# Editing a minibinder against a Reichenbachiella 2'-5' RNA ligase family protein

The target was a 2'-5' RNA ligase family protein from Reichenbachiella.

Target sequence: MSDKGLYFIAIVPEAPLYEELMWQKRFVADHFQSKAALNSPPHITLHMPFKWRSDREGPLLEKLTEFHFSGSSFEIQLKNFDFFEPRVVFIDVIENPVLRSLFTELSKHIRKELKLVNADYKSRGFQPHVTIAFRDLKKPKFFEAKDYFDRQVFEARFFVDGFWILKHDGRKWNPFRFFHINNSS

Starting minibinder: DDIRRTFERLLEELKRSSRNPLRAEFYYQEIFEFLFIEPGPDEELFDEFMDFVRYYFGDDEDYRRRRRRRR

The two are predicted to dock like this:
């Protein structure tokens, strides 16, 4: 596996929202003992994780650079906490047709140019969200977290003018390369 | 044995996730972490998983035609 890199593709909010969302992840780790979400930056997944030959990373990045989005930069609205019982606490994204178009177009481009299938179930499976607790969240702690977060209000807005490919370094996911969606010449 | 049994259990949960994108992402990530990041998984199981991903999430007309014919 050392000759293969691990990647996924996501929207990563900029400061100051980035730090606010990292605070939420840290709060969960401290109060509900779920640390797995700290292994990645705050993000909205566009393409689920995949492996790729390390010696072919150049072609991977070139094909992502070639992606042309038919739309333009757009605003995302985050609203309140929600749950996948008994394992996941996340922040919801308000319905956004432009975001859905980006997801669909990017998934089609990657399938065509890189032969990678996204686990998107023909874009009908796209439910954008920001995970703050998952994987190592124990069932009793999930219900404690749900009781707490059900009482909280969270609202935020941010503009998206591109997306990241993230790369796993053996311990956590790091933003690796940014791709502008308005980068057509 | 235990690795294959765990993989098969997670794969069944992913198969049951067709109407729930959050559940699908959760189990996809669990399988991916299990096969690539934690000790124990092998390349054969990964190839099997990637074949499943292509089959289950792909737009395979030949697969859909075969399923309709199994009446």
């Amino acid at each position: 596996m050392s000759d293969k890199g691990l990647y996924f593709i996501a929207i990563v909010p900029e400061a100051p929202l980035y730090e606010e969302l990292m605070w939420q992840k840290r709060f969960v780790a401290d109060h509900f003992q779920s640390k797995a979400a700290l292994n990645s930056p705050p993000h909205i997944t566009l393409h689920m994780p995949f492996k790729w030959r390390s010696d072919r990373e150049g072609p991977l990045l070139e094909k992502l650079t070639e992606f042309h989005f038919s739309g333009s930069s757009f605003e995302i609205q985050l609203k309140n906490f929600d749950f996948f019982e008994p394992r996941v606490v996340f922040i919801d994204v308000i319905e956004n047709p432009v975001l859905r178009s980006l997801f669909t177009e990017l998934s089609k481009h990657i399938r065509k140019e890189l032969k990678l299938v996204n686990a998107d179930y023909k874009s009908r499976g796209f439910q954008p969200h920001v995970t703050i607790a998952f994987r190592d969240l124990k069932k009793p702690k999930f219900f404690e977290a749900k009781d707490y977060f059900d009482r909280q209000v969270f609202e935020a807005r941010f503009f998206v003018d591109g997306f990241w490919i993230l790369k796993h370094d053996g311990r956590k996911w790091n933003p690796f390369r940014f791709f502008h969606i308005n980068n057509s010449s | 044995d235990d690795i294959r049994r765990t993989f098969e259990r997670l794969l069944e949960e992913l198969k049951r996730s067709s109407r729930n994108p959050l559940r699908a992402e959760f189990y996809y990530q669990e399988i991916f972490e299990f096969l690539f990041i934690e000790p124990g998984p092998d390349e054969e199981l990964f190839d099997e998983f990637m074949d499943f991903v292509r089959y289950y999430f792909g737009d395979d007309e030949d697969y859909r035609r075969r399923r309709r014919r199994r009446r």

All structures and binding effects described here were computed, and none was measured.

## p.Glu43Phe

In the binder's third helix, p.Glu43Phe was predicted to be severely damaging. Glu43 had formed a salt bridge with the target's Lys51, and the variant could not be placed reliably on the target. An uncharged ring cannot replace that ion pair, which may explain the loss.

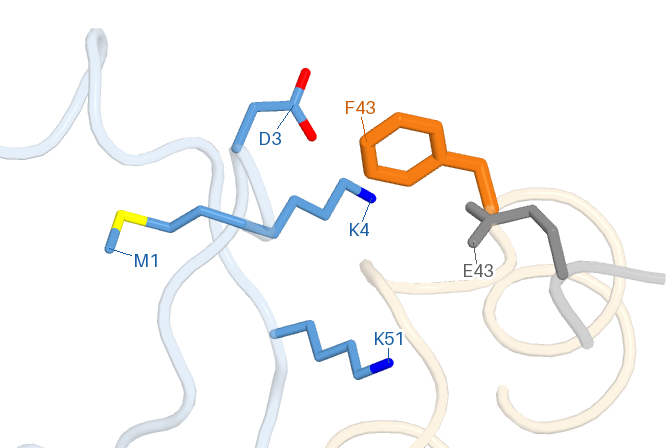
The p.Glu43Phe edit near the target's Lys4 and Lys51, with the old side chain gray, the new one orange and target residues blue. Dashes in these pictures mark polar contacts in a single prediction; some don't hold up in repeat predictions, and the text doesn't count them.

## p.Glu25Leu

Predicted affinity decreased sharply with p.Glu25Leu, in the second helix. Glu25 had hydrogen-bonded to the target's Thr45 while resting against Met48, and with leucine the binding mode became uncertain. Leucine could suit a methionine neighbor but offers nothing to a threonine hydroxyl.

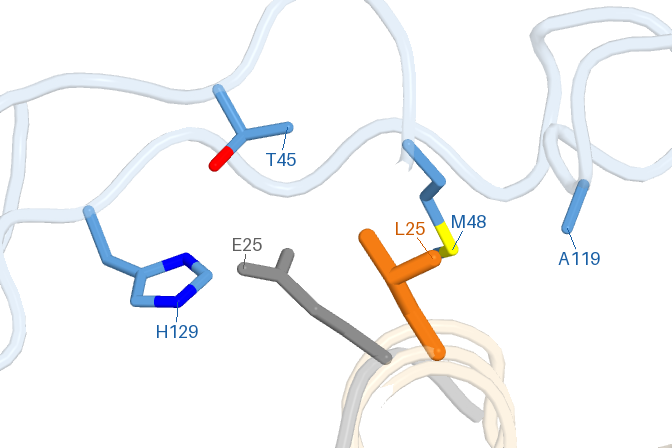
The p.Glu25Leu variant laid onto the earlier design's pose, with target Thr45, Met48 and His129.

## p.Tyr28Met

The second-helix edit p.Tyr28Met was predicted to diminish binding greatly. Tyr28 had lain against the target's Met48, Pro49 and Ala119 and hydrogen-bonded to the Pro49 backbone. No dependable arrangement emerged with methionine, probably because it supplies neither the flat ring nor the hydroxyl.

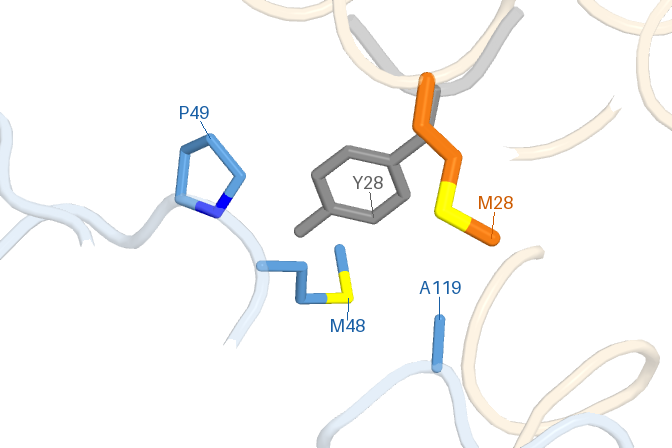
The p.Tyr28Met edit beside target Met48, Pro49 and Ala119.

## p.Tyr56Trp

In the third helix, p.Tyr56Trp was predicted to be tolerated. Tyr56 had only grazed the target's Tyr121, whereas the larger tryptophan leaned on it and made a hydrogen bond. These additions brought no clear benefit, so the starting sequence remained the best design so far.

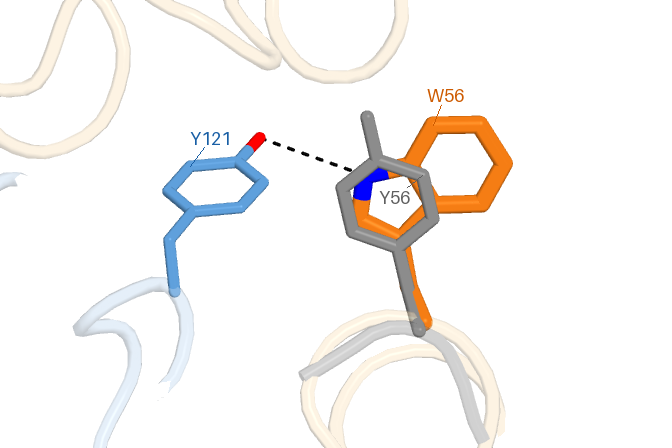
The p.Tyr56Trp edit beside target Tyr121.

## p.Glu25Ala

Shortening binder residue 25 through p.Glu25Ala was predicted to be very damaging. Alanine cannot make glutamate's hydrogen bond to the target's Thr45 and offers Met48 little surface, and the modelled complex was again unreliable. Since both a small and a large nonpolar residue had fared badly, the missing polar group seemed the likelier cause.

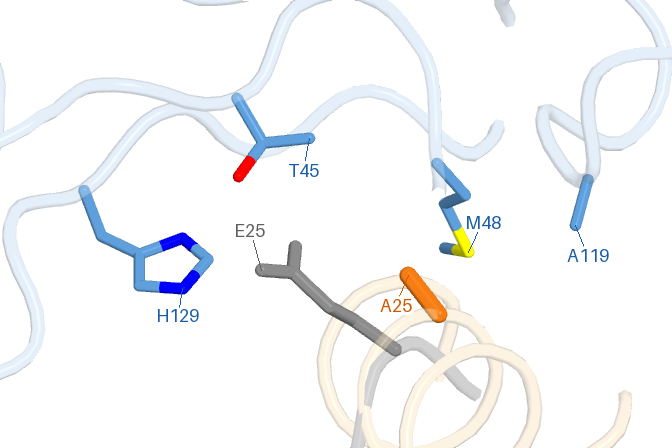
The p.Glu25Ala variant superposed on the earlier design's pose, with target Thr45 and Met48.

## p.Glu25Gln

With p.Glu25Gln, predicted affinity decreased plainly, though less than with leucine or alanine. Glutamine kept the contact with the target's Met48 but lost the hydrogen bond to Thr45. Elsewhere, the binder's Glu33 left target Arg135, and its Asp59 lost a salt bridge to Lys122. An amide of nearly the same shape was insufficient, suggesting that the carboxylate itself mattered.

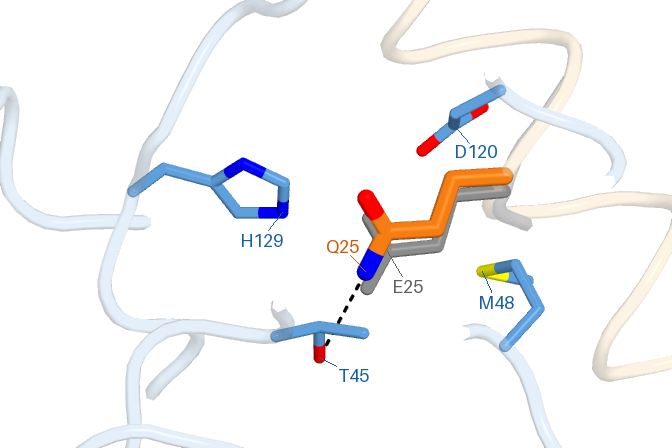
The p.Glu25Gln edit among target Thr45, Met48 and His129.

## p.Ala24His

One residue earlier in the helix, p.Ala24His was predicted to diminish binding severely. Ala24 had made only glancing contact with the target's Met48, yet the variant had no trustworthy placement. That faint contact does not explain the result, although an imidazole may have been too bulky for the space.

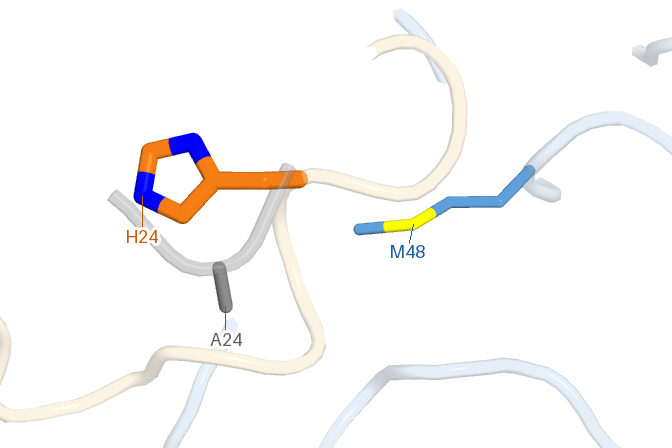
The p.Ala24His variant overlaid on the earlier design's pose, beside target Met48.

## p.Leu22Ser

Near the start of the second helix, p.Leu22Ser brought a steep decrease in predicted affinity. Leu22 had nestled against the target's Phe90, Gln127 and His129, and serine left the docking uncertain. A small polar residue presumably could not cover this partly aromatic surface.

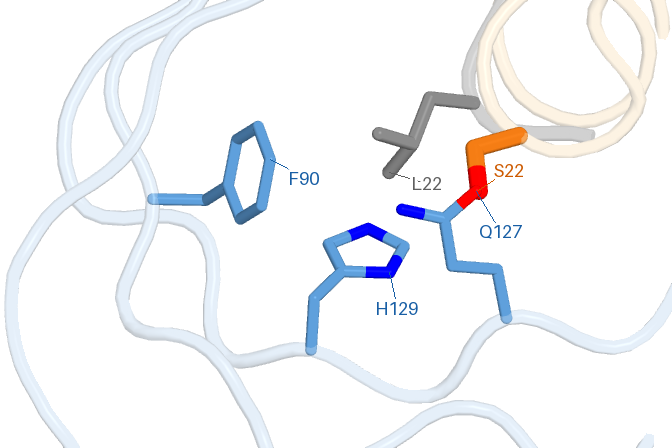
The p.Leu22Ser variant laid onto the earlier design's pose, with target Phe90, Gln127 and His129.

## p.Val53Tyr

The third-helix edit p.Val53Tyr left predicted affinity essentially unchanged. Valine had touched the target's Val117, while tyrosine reached Ala119 instead. The binder's Phe26 gained target Phe134, but Phe57 lost Ala119, and both Glu33 and Glu38 lost Arg135. The larger ring appeared to redistribute contacts without net gain, and it was not kept.

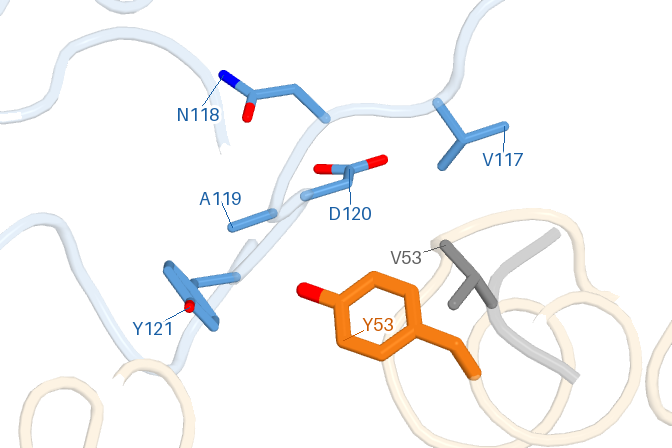
The p.Val53Tyr edit alongside target Val117, Ala119 and Tyr121.

## p.Leu22Asn

The edit p.Leu22Asn was predicted to be strongly damaging. With asparagine replacing the leucine that had met the target's Phe90, Gln127 and His129, no convincing complex emerged. Asparagine is much nearer to leucine in size than serine is, so the shared problem was probably polarity.

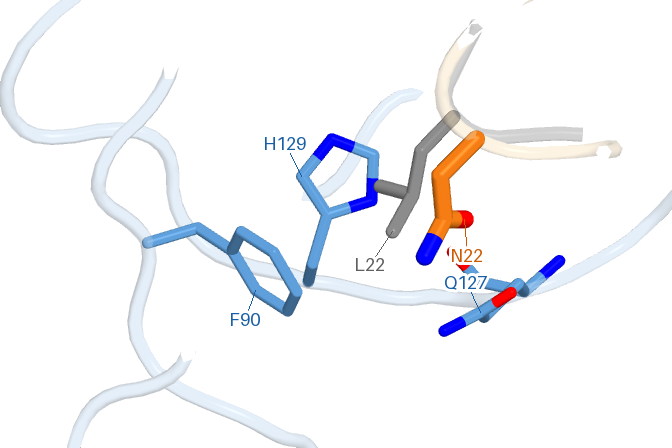
The p.Leu22Asn variant superposed on the earlier design's pose, with target Phe90, Gln127 and His129.

## p.Arg23Trp

Also in the second helix, p.Arg23Trp was predicted to diminish binding. Arg23 had rested on the target's Phe84, and tryptophan kept that contact while adding Pro86 and Arg87. The wider footprint does not explain the decline. A flexible, positively charged chain may simply have suited the Phe84 ring better.

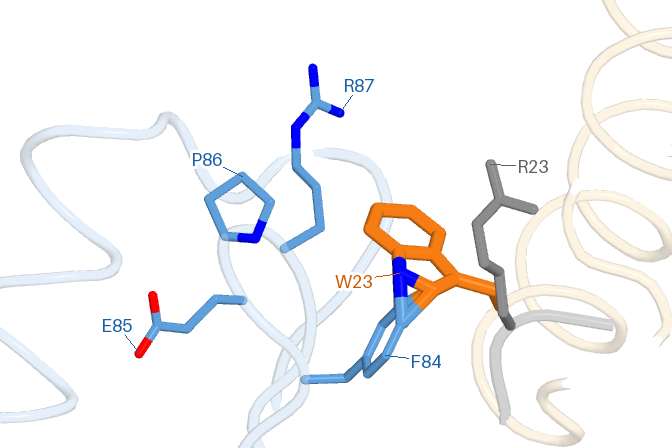
The p.Arg23Trp edit beside target Phe84, Pro86 and Arg87.

## p.Glu43Leu

Predicted affinity decreased markedly with p.Glu43Leu. The edit removed the acid that had paired with the target's Lys51, and the binder's position became doubtful. Leucine is smaller than phenylalanine and favors helices, so their similar outcomes pointed to lost charge more than to bulk.

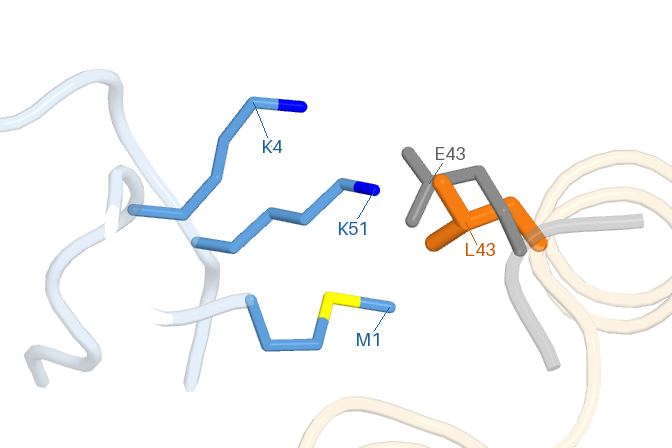
The p.Glu43Leu variant overlaid on the earlier design's pose, near target Lys4 and Lys51.

## p.Phe57Pro

Late in the third helix, p.Phe57Pro was predicted to be highly damaging. Phe57 had covered the target's Ala119 and Tyr121, and the variant could not be positioned with confidence. Proline both removes the ring and lacks the backbone NH used in helical hydrogen bonding, and either change could have been responsible.

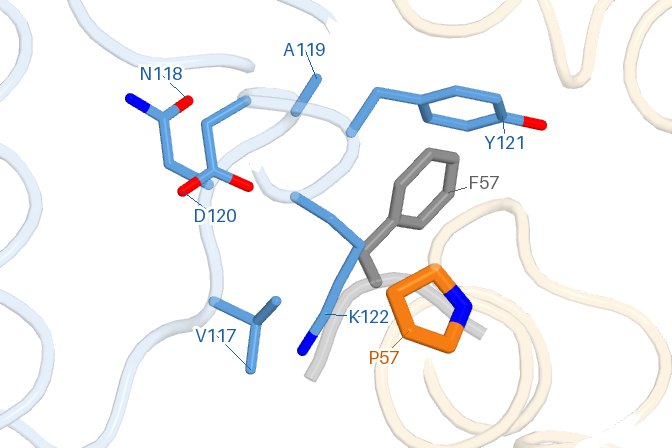
The p.Phe57Pro edit near target Ala119 and Tyr121.

## p.Phe46Tyr

The edit p.Phe46Tyr, in the third helix, was predicted to boost binding. Phe46 had lain against the target's Lys51, and tyrosine preserved that contact while hydrogen-bonding to the lysine's backbone. Elsewhere, the binder's Phe26 gained contact with target Arg135, and Glu38 lost its salt bridge to that arginine. The gain plausibly came from adding a hydroxyl without giving up the ring. This variant became the best design so far.

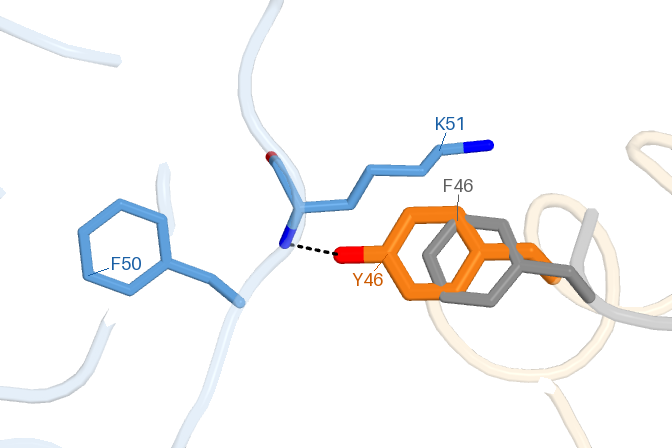
The p.Phe46Tyr edit beside target Phe50 and Lys51.

## p.Leu22Ile

Added to the Tyr46 design, p.Leu22Ile was predicted to be advantageous. Isoleucine retained leucine's contacts with the target's Phe90, Gln127 and His129 and also reached Phe84 and Val88, while the binder's Tyr56 settled against target Tyr121. Taken with serine and asparagine, this suggested a hydrophobic site in which isoleucine's branching fitted better. The edit was carried forward.

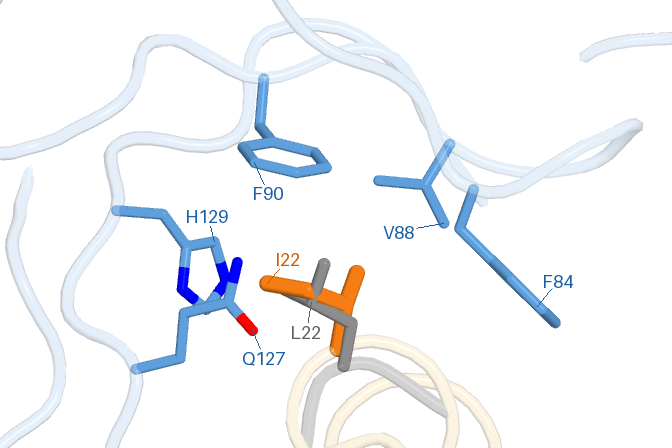
The p.Leu22Ile edit among target Phe84, Val88, Phe90, Gln127 and His129.

## p.Glu30Arg

Against the design carrying Ile22 and Tyr46, the second-helix edit p.Glu30Arg was predicted to diminish binding greatly. Glu30 had formed a salt bridge with the target's Arg135. The new arginine still touched Arg135, but like charges now faced each other, the likely source of the penalty. The binder's Val53 and Tyr56 also lost their respective contacts with target Val117 and Tyr121.

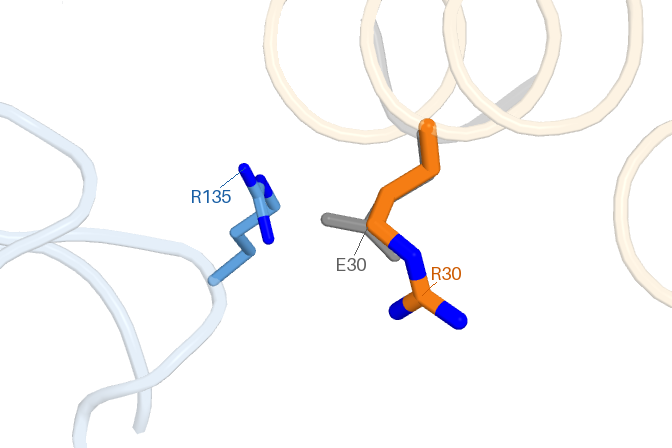
The p.Glu30Arg edit beside target Arg135.

## p.Phe36Leu

Predicted affinity increased with p.Phe36Leu, toward the end of the second helix. In the best design so far, Phe36 had touched the target's Leu6 and Lys51, and leucine touched the same residues. The contacts therefore leave the gain unexplained, though a smaller aliphatic side chain may have fitted more comfortably. Leu36 was retained alongside Ile22 and Tyr46.

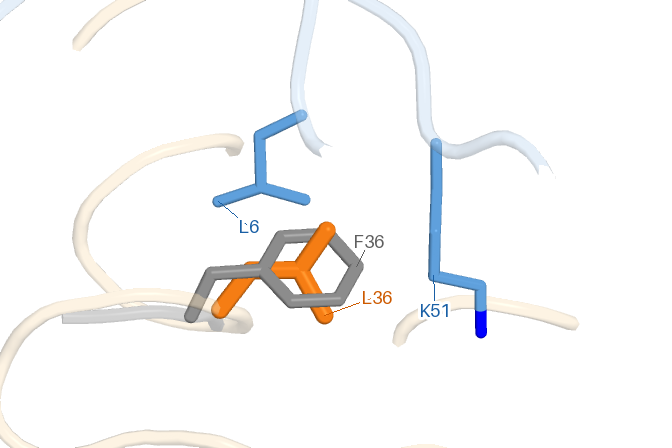
The p.Phe36Leu edit beside target Leu6 and Lys51.

## p.Arg23Lys

On that background, p.Arg23Lys was predicted to be tolerated, with no clear change. Lysine lay against the target's Phe84 as arginine had. Unlike tryptophan, it preserved a long, flexible, positive side chain, which was perhaps all the site needed. Arg23 stayed.

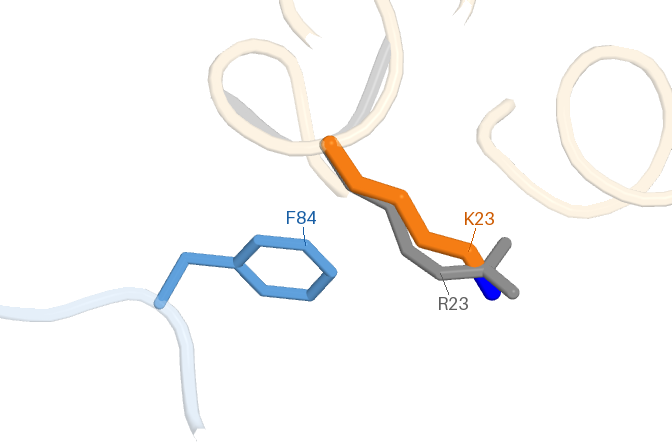
The p.Arg23Lys edit beside target Phe84.

## The design with p.Leu22Ile/p.Phe36Leu/p.Phe46Tyr

The best design overall carried p.Leu22Ile/p.Phe36Leu/p.Phe46Tyr. Its predicted binding was far better than that of the starting design, and its interface was modelled with confidence.

Final sequence: DDIRRTFERLLEELKRSSRNPIRAEFYYQEIFEFLLIEPGPDEELYDEFMDFVRYYFGDDEDYRRRRRRRR

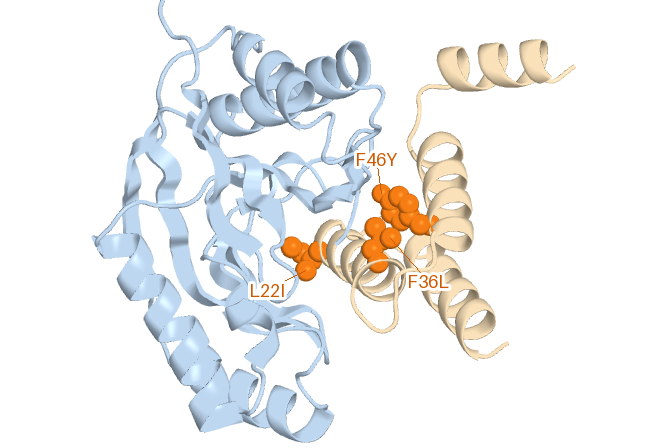
The whole final complex, with the target pale blue, the binder pale orange and side chains that differ from the start as orange spheres.

## What the predictions favored for this target

Along the binder's second helix, the predictions favored a hydrophobic residue at 22, preferably isoleucine, against the target's Val88, Phe90, Gln127 and His129. They also favored glutamate at 25 for Thr45, tyrosine at 28 for Met48 and Pro49, and an acid at 30 for Arg135. Leucine was preferred to phenylalanine at 36, beside Leu6 and Lys51, and either arginine or lysine served at 23, against Phe84. The binder's Phe26 and Phe32 made broad contacts too, but were never edited.

In the third helix, the target's Lys51 was best met by glutamate at 43 for its charge and tyrosine at 46 for its backbone. Phe57 was worth keeping against target Ala119, although only proline was tried there. Larger aromatics at 53 and 56 were tolerated without benefit.

The changes to avoid were polar residues at 22, tryptophan at 23, histidine at 24, methionine at 28, a positive charge at 30, proline at 57 and loss of the carboxylate at 25 or 43. Extra contacts alone did not ensure better predicted binding, and the gains all came from conservative edits that kept a residue's existing target partners.